# Substitutions in a nanobody designed against the ribonuclease P protein component

The target was the ribonuclease P protein component from Actinomycetes.

Target sequence: MLPTENRLRRREDFATAVRRGRRAGRPLLVVHLRSGDTDPHVTGETVPPPRAGFVVSKAVGGAVVRTAVKRRLRHLVRDRLAQLPPGSLVVVRALPGAGDADHAQLARDLDAALQRLLGGGAR

Starting nanobody (VHH), numbered sequentially along the chain: QLQLVESGGGLVQAGGSLRLSCTASGSAWRMGWFRQGPGKEREFVAVIMVDGGRTYYVDSVKGRFTISRDNAKNTLYLQMNSLKSEDTAVYYCAASPEYPGPDSDYWGKGTRVTVSS

The two are predicted to dock like this:
Amino acid sequence: MLPTENRLRRREDFATAVRRGRRAGRPLLVVHLRSGDTDPHVTGETVPPPRAGFVVSKAVGGAVVRTAVKRRLRHLVRDRLAQLPPGSLVVVRALPGAGDADHAQLARDLDAALQRLLGGGAR
Amino acid sequence: QLQLVESGGGLVQAGGSLRLSCTASGSAWRMGWFRQGPGKEREFVAVIMVDGGRTYYVDSVKGRFTISRDNAKNTLYLQMNSLKSEDTAVYYCAASPEYPGPDSDYWGKGTRVTVSS
């Protein structure tokens, strides 16, 4: 389970991550990453922790399968929160095939996507 | 809006080979194959991305099946080798558009593959 402060809840924030963020597509999932302000001197305020949200395509399966996939993705992202930039918004979308994939393949796809989006730097 | 038409299905003996094709009416960011065997639920087979040729296969077909695509022709292929009776199914082409929504995937009508012993 994600801590409450790391949960993306607002529709506007999902839209911001998807429309204004960078995208990395993998065979089983897509990650959208929108970097926020990371310099406290610019804002004068504390930078919030990273927040993550999850979307599961209906083509992944029935409601039980989609709930299980969403839960697996939450656990995978929780274990990787330290990699995410402060102030960032992350959306992970499961694609058809994710319901049949094992945990290791989902983890590899997530890690590859995050590496591409964060590649060469933490920002 | 995206139309997908599969072809290449048929009857083949165990140990044989078959190549499926799927022609799309336009480009797709991600394409894949699914199959539904008799009395079974539809299952994932393989997927390929438009950029870089990145792929993923279900374990039961690794080393036997090869997914590929020709982006100039908007055509997806599945080369199936060393076929087993367990591969008997209707095979469906699927495509994901670049701008995802909850119901953004497109499906073909399927092509039947029967593997006889």

All structures and outcomes were computed, and none was measured experimentally.

## 1. Candidate D103K, D105N

D103K with D105N loosened the binder's predicted hold on the target. In the parent sequence, binder D103 lay against target K58 and binder D105 against target P96, whereas the candidate could not be placed reliably. Both substitutions removed a negative charge, and a lysine beside target K58 may have been repelled, although neither change was tested alone.

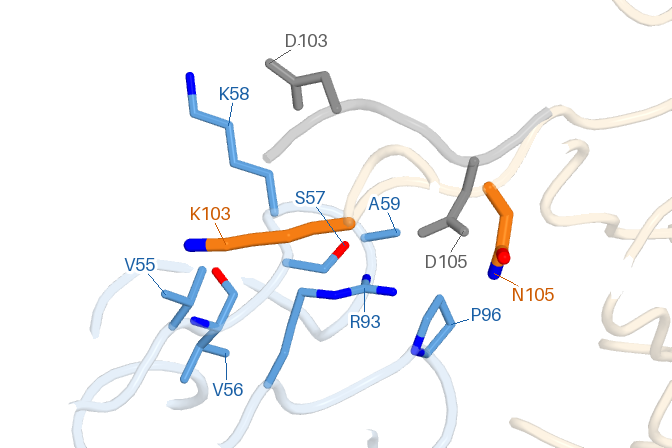
D103K and D105N overlaid on the parent pose near target K58, R93 and P96, with old side chains gray, new ones orange and target residues blue. These views use one predicted model apiece and draw its polar contacts as dashes; only those that persist from model to model count as bonds in the text.

## 2. Candidate R30H

With R30H, the binder was predicted to bind less strongly. Binder R30 had formed hydrogen bonds to the backbone of target P27 and P96 while resting against L95 and P96. Histidine gave no dependable binding geometry. Shorter and usually uncharged, it probably could not reach the backbone carbonyls that arginine bridged.

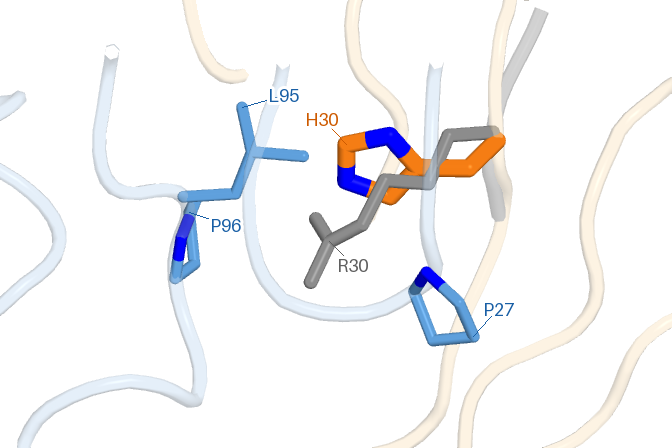
R30H overlaid on the parent pose, with target P27, L95 and P96.

## 3. Candidate V47A, D105L

V47A with D105L was expected to be detrimental to binding. Binder V47 had contacted target P27, and binder D105 target P96; the candidate's position was uncertain. Alanine may have left a gap beside one proline, or leucine may have suited the other site poorly, but the effects could not be separated.

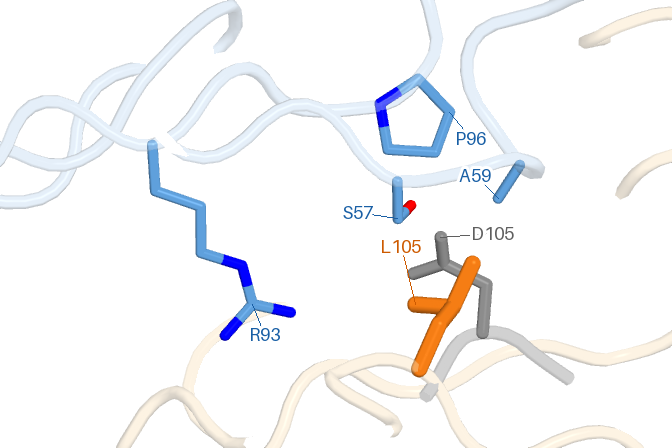
D105L near target S57, A59, R93 and P96.

## 4. Candidate R30V, P102V

The modelled effect of R30V with P102V was a looser hold, and no well-defined complex emerged. Binder P102 had made no consistent contact, whereas binder R30 had linked the target loops carrying P27 and P96. A valine side chain cannot donate hydrogen bonds, which offered a plausible explanation, though replacing the proline could also have altered the binder's loop.

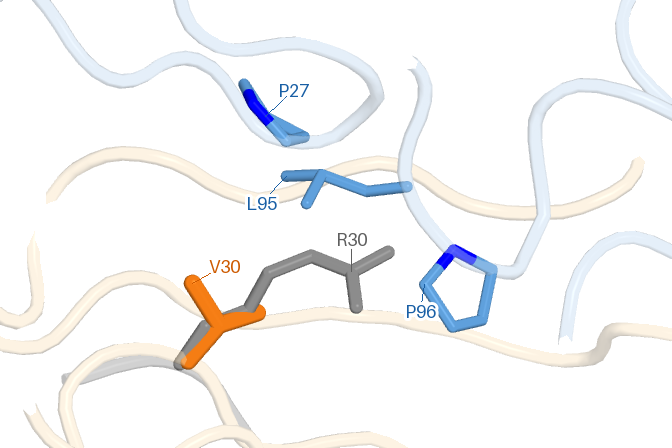
R30V superimposed on the parent pose beside target P27, L95 and P96.

## 5. Candidate W29L, R30M

A binder carrying W29L and R30M was predicted to bind more weakly. Binder W29 had covered target G25 and V30, next to the backbone hydrogen bonds made by binder R30. The candidate had no reliable placement. Leucine offers less surface than tryptophan and methionine lacks arginine's donors, so either loss may have contributed.

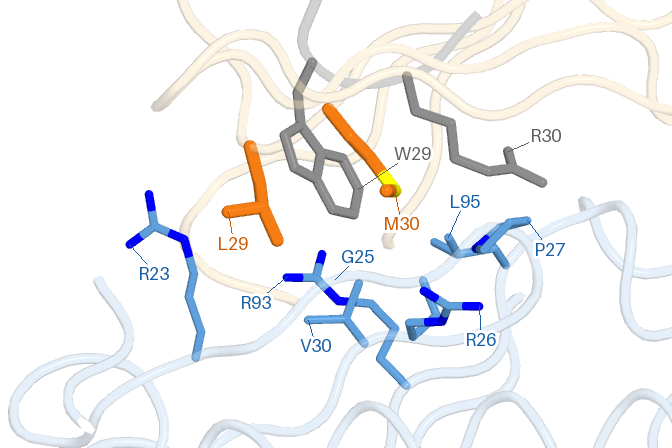
W29L and R30M with target G25, P27, V30 and L95.

## 6. Candidate P100D, D103F

P100D with D103F was computed to be unfavorable for binding. Binder P100 had only grazed target R93, and binder D103 had met target K58. Phenylalanine removed a possible charge attraction to that lysine, while aspartate replaced a rigid loop residue. Without a trustworthy model of the complex, the cause remained open.

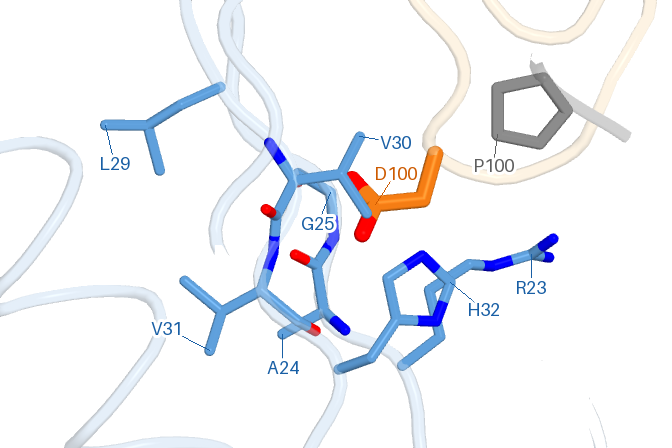
P100D overlaid on the parent pose near target R23, G25, V30 and H32.

## 7. Candidate M49D, P102Y

M49D with P102Y weakened the predicted hold, so the starting design remained the parent sequence. Binder M49 had lain across target R26 and P27, while binder P102 had no regular partner. The candidate's binding geometry was unresolved. Aspartate might attract an arginine, but it lacks methionine's long nonpolar surface; the bulky tyrosine may also have been hard to accommodate.

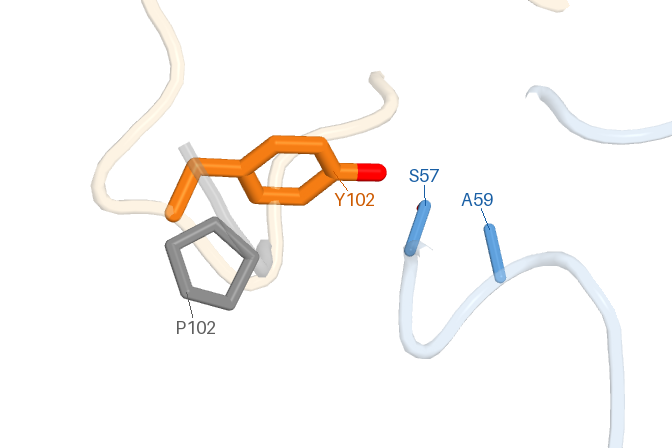
P102Y superimposed on the parent pose near target S57 and A59.

## 8. Candidate Y56V, P100A

With Y56V and P100A, the binder was predicted to bind far more strongly, and this candidate became the parent sequence. Binder Y56 had contacted target P27, L28, A101 and Q105, of which valine kept only P27. Binder A100, like the proline before it, merely brushed target R93. Nearby, the backbone of binder G101 gained a hydrogen bond to target R93, and binder P102 settled against target V55.

The smaller valine may have eased the fit, or alanine may have freed the loop to rearrange. Neither substitution could be credited alone.

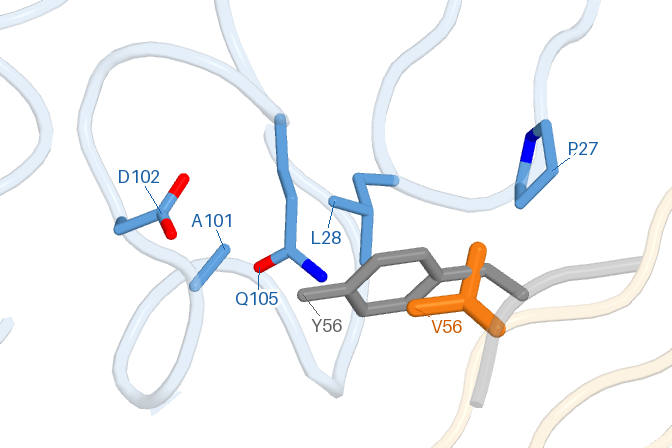
Y56V with target P27, L28, A101, D102 and Q105.

## 9. Candidate P102L, D105G

P102L with D105G was expected to impair binding relative to the new parent sequence. Binder position 102 lost its contact with target V55, and position 105 its marginal contact with target P96. Binder Y99 also left target G25, suggesting a wider disturbance of the loop. Binder F34 and V56 gained contacts with target G97 and Q105, respectively, while binder D59 approached the similarly charged target D102.

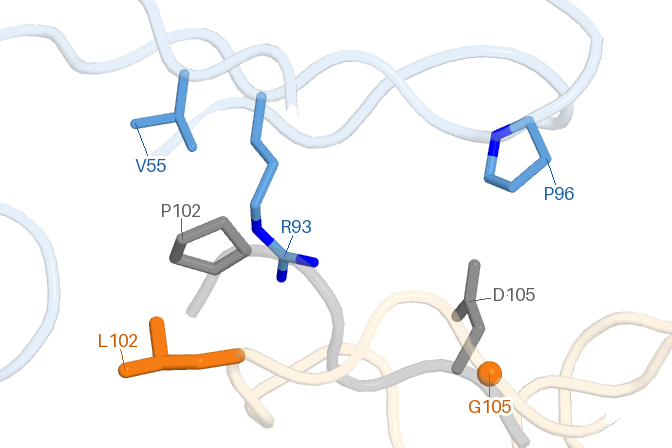
P102L and D105G near target V55, R93 and P96.

## 10. Candidate W29V

W29V made the predicted hold far looser. In the parent sequence, binder W29 spanned target G25, V30 and L95; with valine, no credible complex was obtained. Because glycine has no side chain, target G25 leaves a stretch of strand that a broad, flat ring can cover. A short, branched residue probably could not do so.

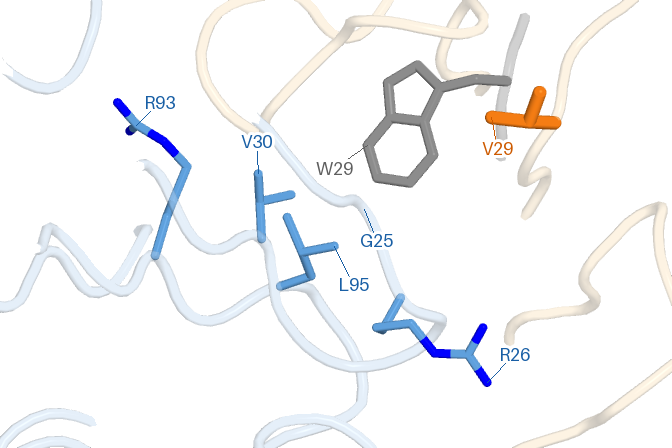
W29V with target G25, R26, V30, R93 and L95.

## 11. Candidate V47P, S104D

After V47P and S104D, the binder was expected to bind much less strongly. Binder V47 had rested on target P27 and binder S104 had lightly touched target R93, but the candidate could not be positioned with confidence. Proline may have distorted the binder's framework strand, although a contribution from the aspartate could not be excluded.

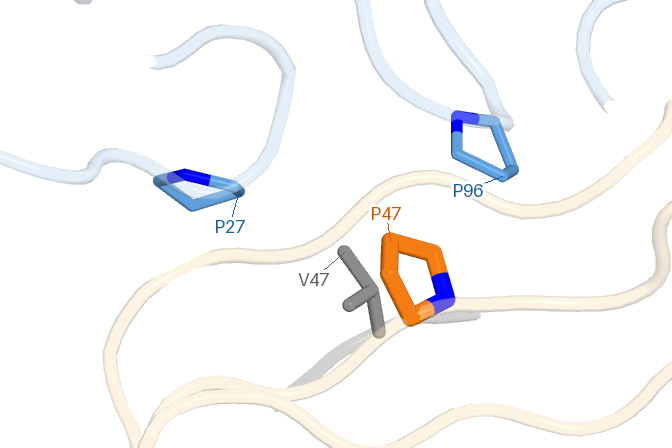
V47P beside target P27 and P96.

## 12. Candidate E98D

E98D was predicted to benefit binding and was carried forward. Binder E98 had scarcely reached target R93, and the shorter aspartate made no consistent contact. Binder V56 gained target Q105, while binder D59 moved near the like charge of target D102. Binder G101 lost its hydrogen bond to target R93, and binder P102 left target V55. These contacts did not explain the improvement.

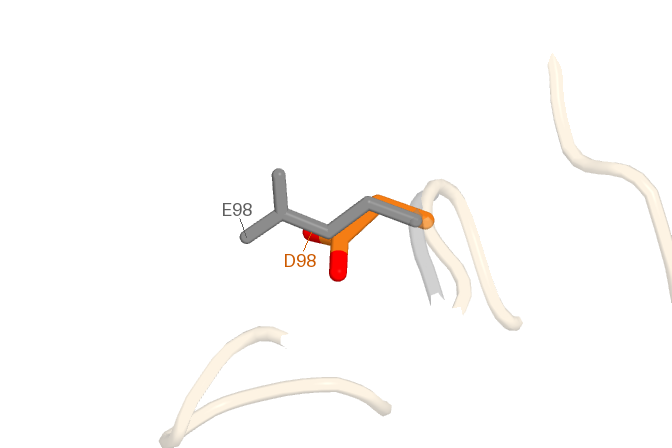
E98D, with no target residue close enough to be drawn.

## 13. Candidate R54A, D105E

R54A with D105E tightened the modelled hold, and both substitutions entered the parent sequence. Binder R54 had contacted target P27 but sat close to the positively charged target R26; alanine only skimmed the two. Binder E105 kept the contact with target P96, and binder M49 extended to target G25. Relief of charge repulsion was a plausible cause, although the longer acidic side chain could also have helped.

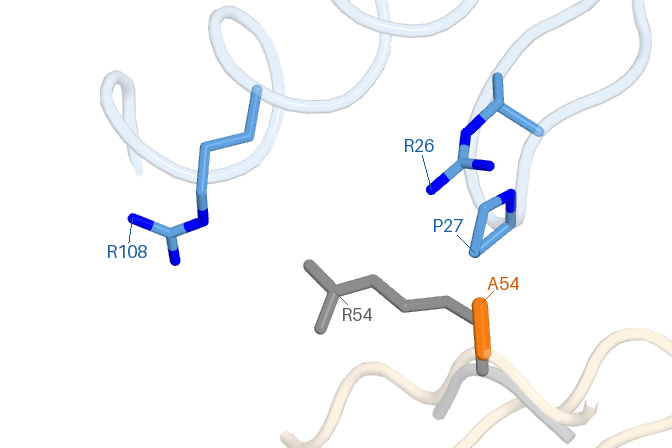
R54A near target R26, P27 and R108.

## 14. Candidate W29Y

With W29Y, the binder was computed to bind less strongly. Where binder W29 had lain against target G25, V30 and L95, tyrosine made only glancing contact with the last two. Binder G101 regained its backbone hydrogen bond to target R93, apparently without compensating. An aromatic ring alone seemed insufficient, pointing to a need for tryptophan's larger surface.

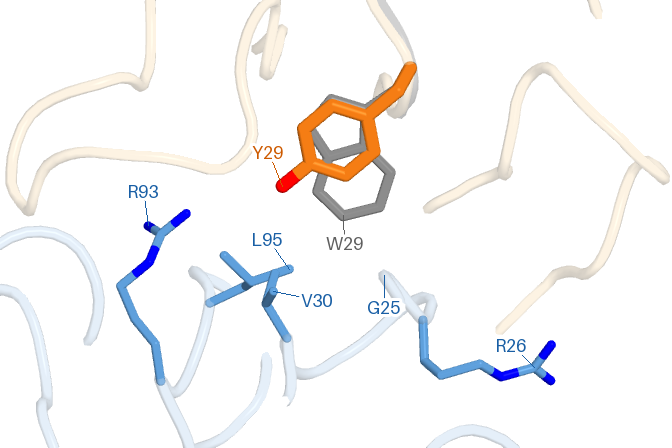
W29Y with target G25, R26, V30, R93 and L95.

## 15. Candidate R30M, V56Y

R30M with V56Y was predicted to be highly detrimental to binding. Binder M30 lost the hydrogen bonds to the backbone of target P27 and P96 and only brushed S57 and L95. Binder Y56 exchanged valine's contacts with target P27, L28 and Q105 for faint ones with P27 and P96.

The whole binder shifted: its W29 moved from target G25 to R93, and its F34 and F44 left target G97, gaining A59 and P96, respectively. The missing hydrogen bonds, the restored bulk at binder position 56, or both may have displaced it.

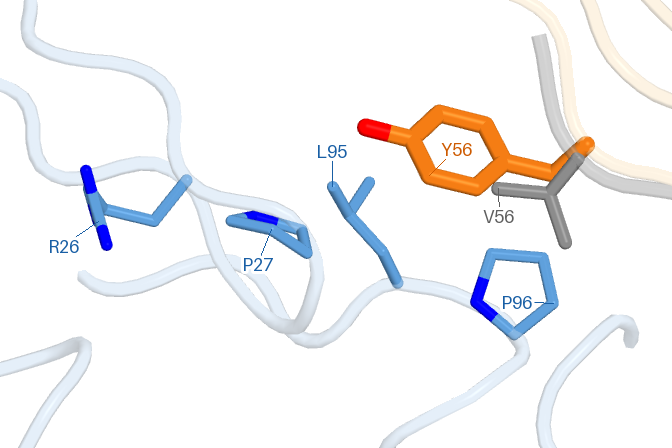
V56Y near target R26, P27, L95 and P96, with the parent binder overlaid on the new pose.

## 16. Candidate W29N, A54W

W29N with A54W left the predicted hold much looser. Binder N29 retained none of tryptophan's contacts with target G25, V30 and L95. Binder W54 did reach target R26, P27, R108 and A112, but binder F34 lost target G97 and binder M49 lost target G25. The result agreed with the other replacements of W29, though the separate effect of A54W was unknown.

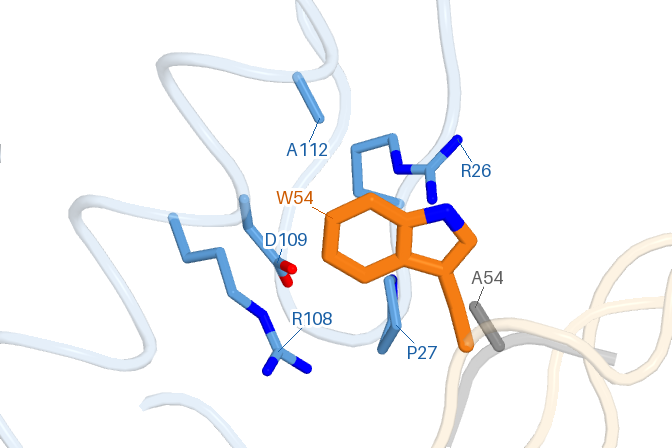
A54W with target R26, P27, R108, D109 and A112.

## Final design and interface preferences

Candidate 13 was the best overall and was predicted to bind far better than the starting design. It carried R54A, Y56V, E98D, P100A and D105E.

Final sequence: QLQLVESGGGLVQAGGSLRLSCTASGSAWRMGWFRQGPGKEREFVAVIMVDGGATVYVDSVKGRFTISRDNAKNTLYLQMNSLKSEDTAVYYCAASPDYAGPDSEYWGKGTRVTVSS

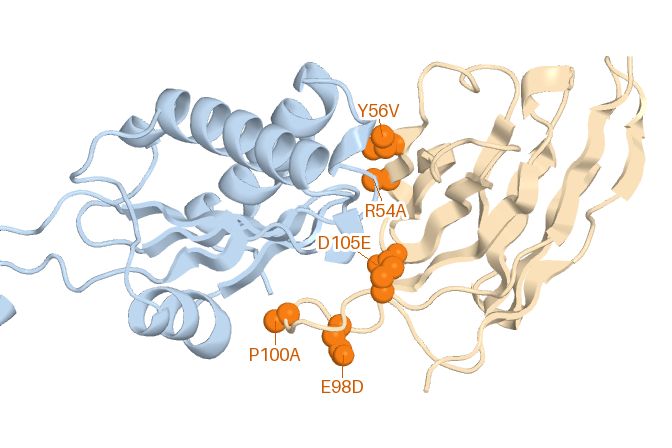
The final complex, with the target pale blue, the binder pale orange and side chains that differ from the start as orange spheres.

The predictions most clearly favored tryptophan at binder position 29, covering target G25, V30 and L95, and arginine at position 30, hydrogen bonded to the backbone of target P27 and P96. Single substitutions supported both preferences. In the confidently modelled final interface, the binder's nonpolar V47, M49 and V56 surrounded target P27, and its F34, E105 and W107 met target P96. Binder F44 contacted target G97 and D100, and binder Y99 target R23 and G25, with backbone hydrogen bonds to target D100 and R93, respectively. Binder F34, F44, Y99 and W107 were never varied.

Aspartate was favored over glutamate at binder position 98, for no evident structural reason. On the weaker evidence of paired substitutions, the predictions favored a small neutral residue at binder position 54, near target R26, along with valine at 56, alanine at 100, proline at 102 and acidic residues at 103 and 105. They disfavored smaller side chains at 29 and loss of arginine at 30, and, less certainly, alanine or proline at 47, aspartate at 49 and a positive charge at 54.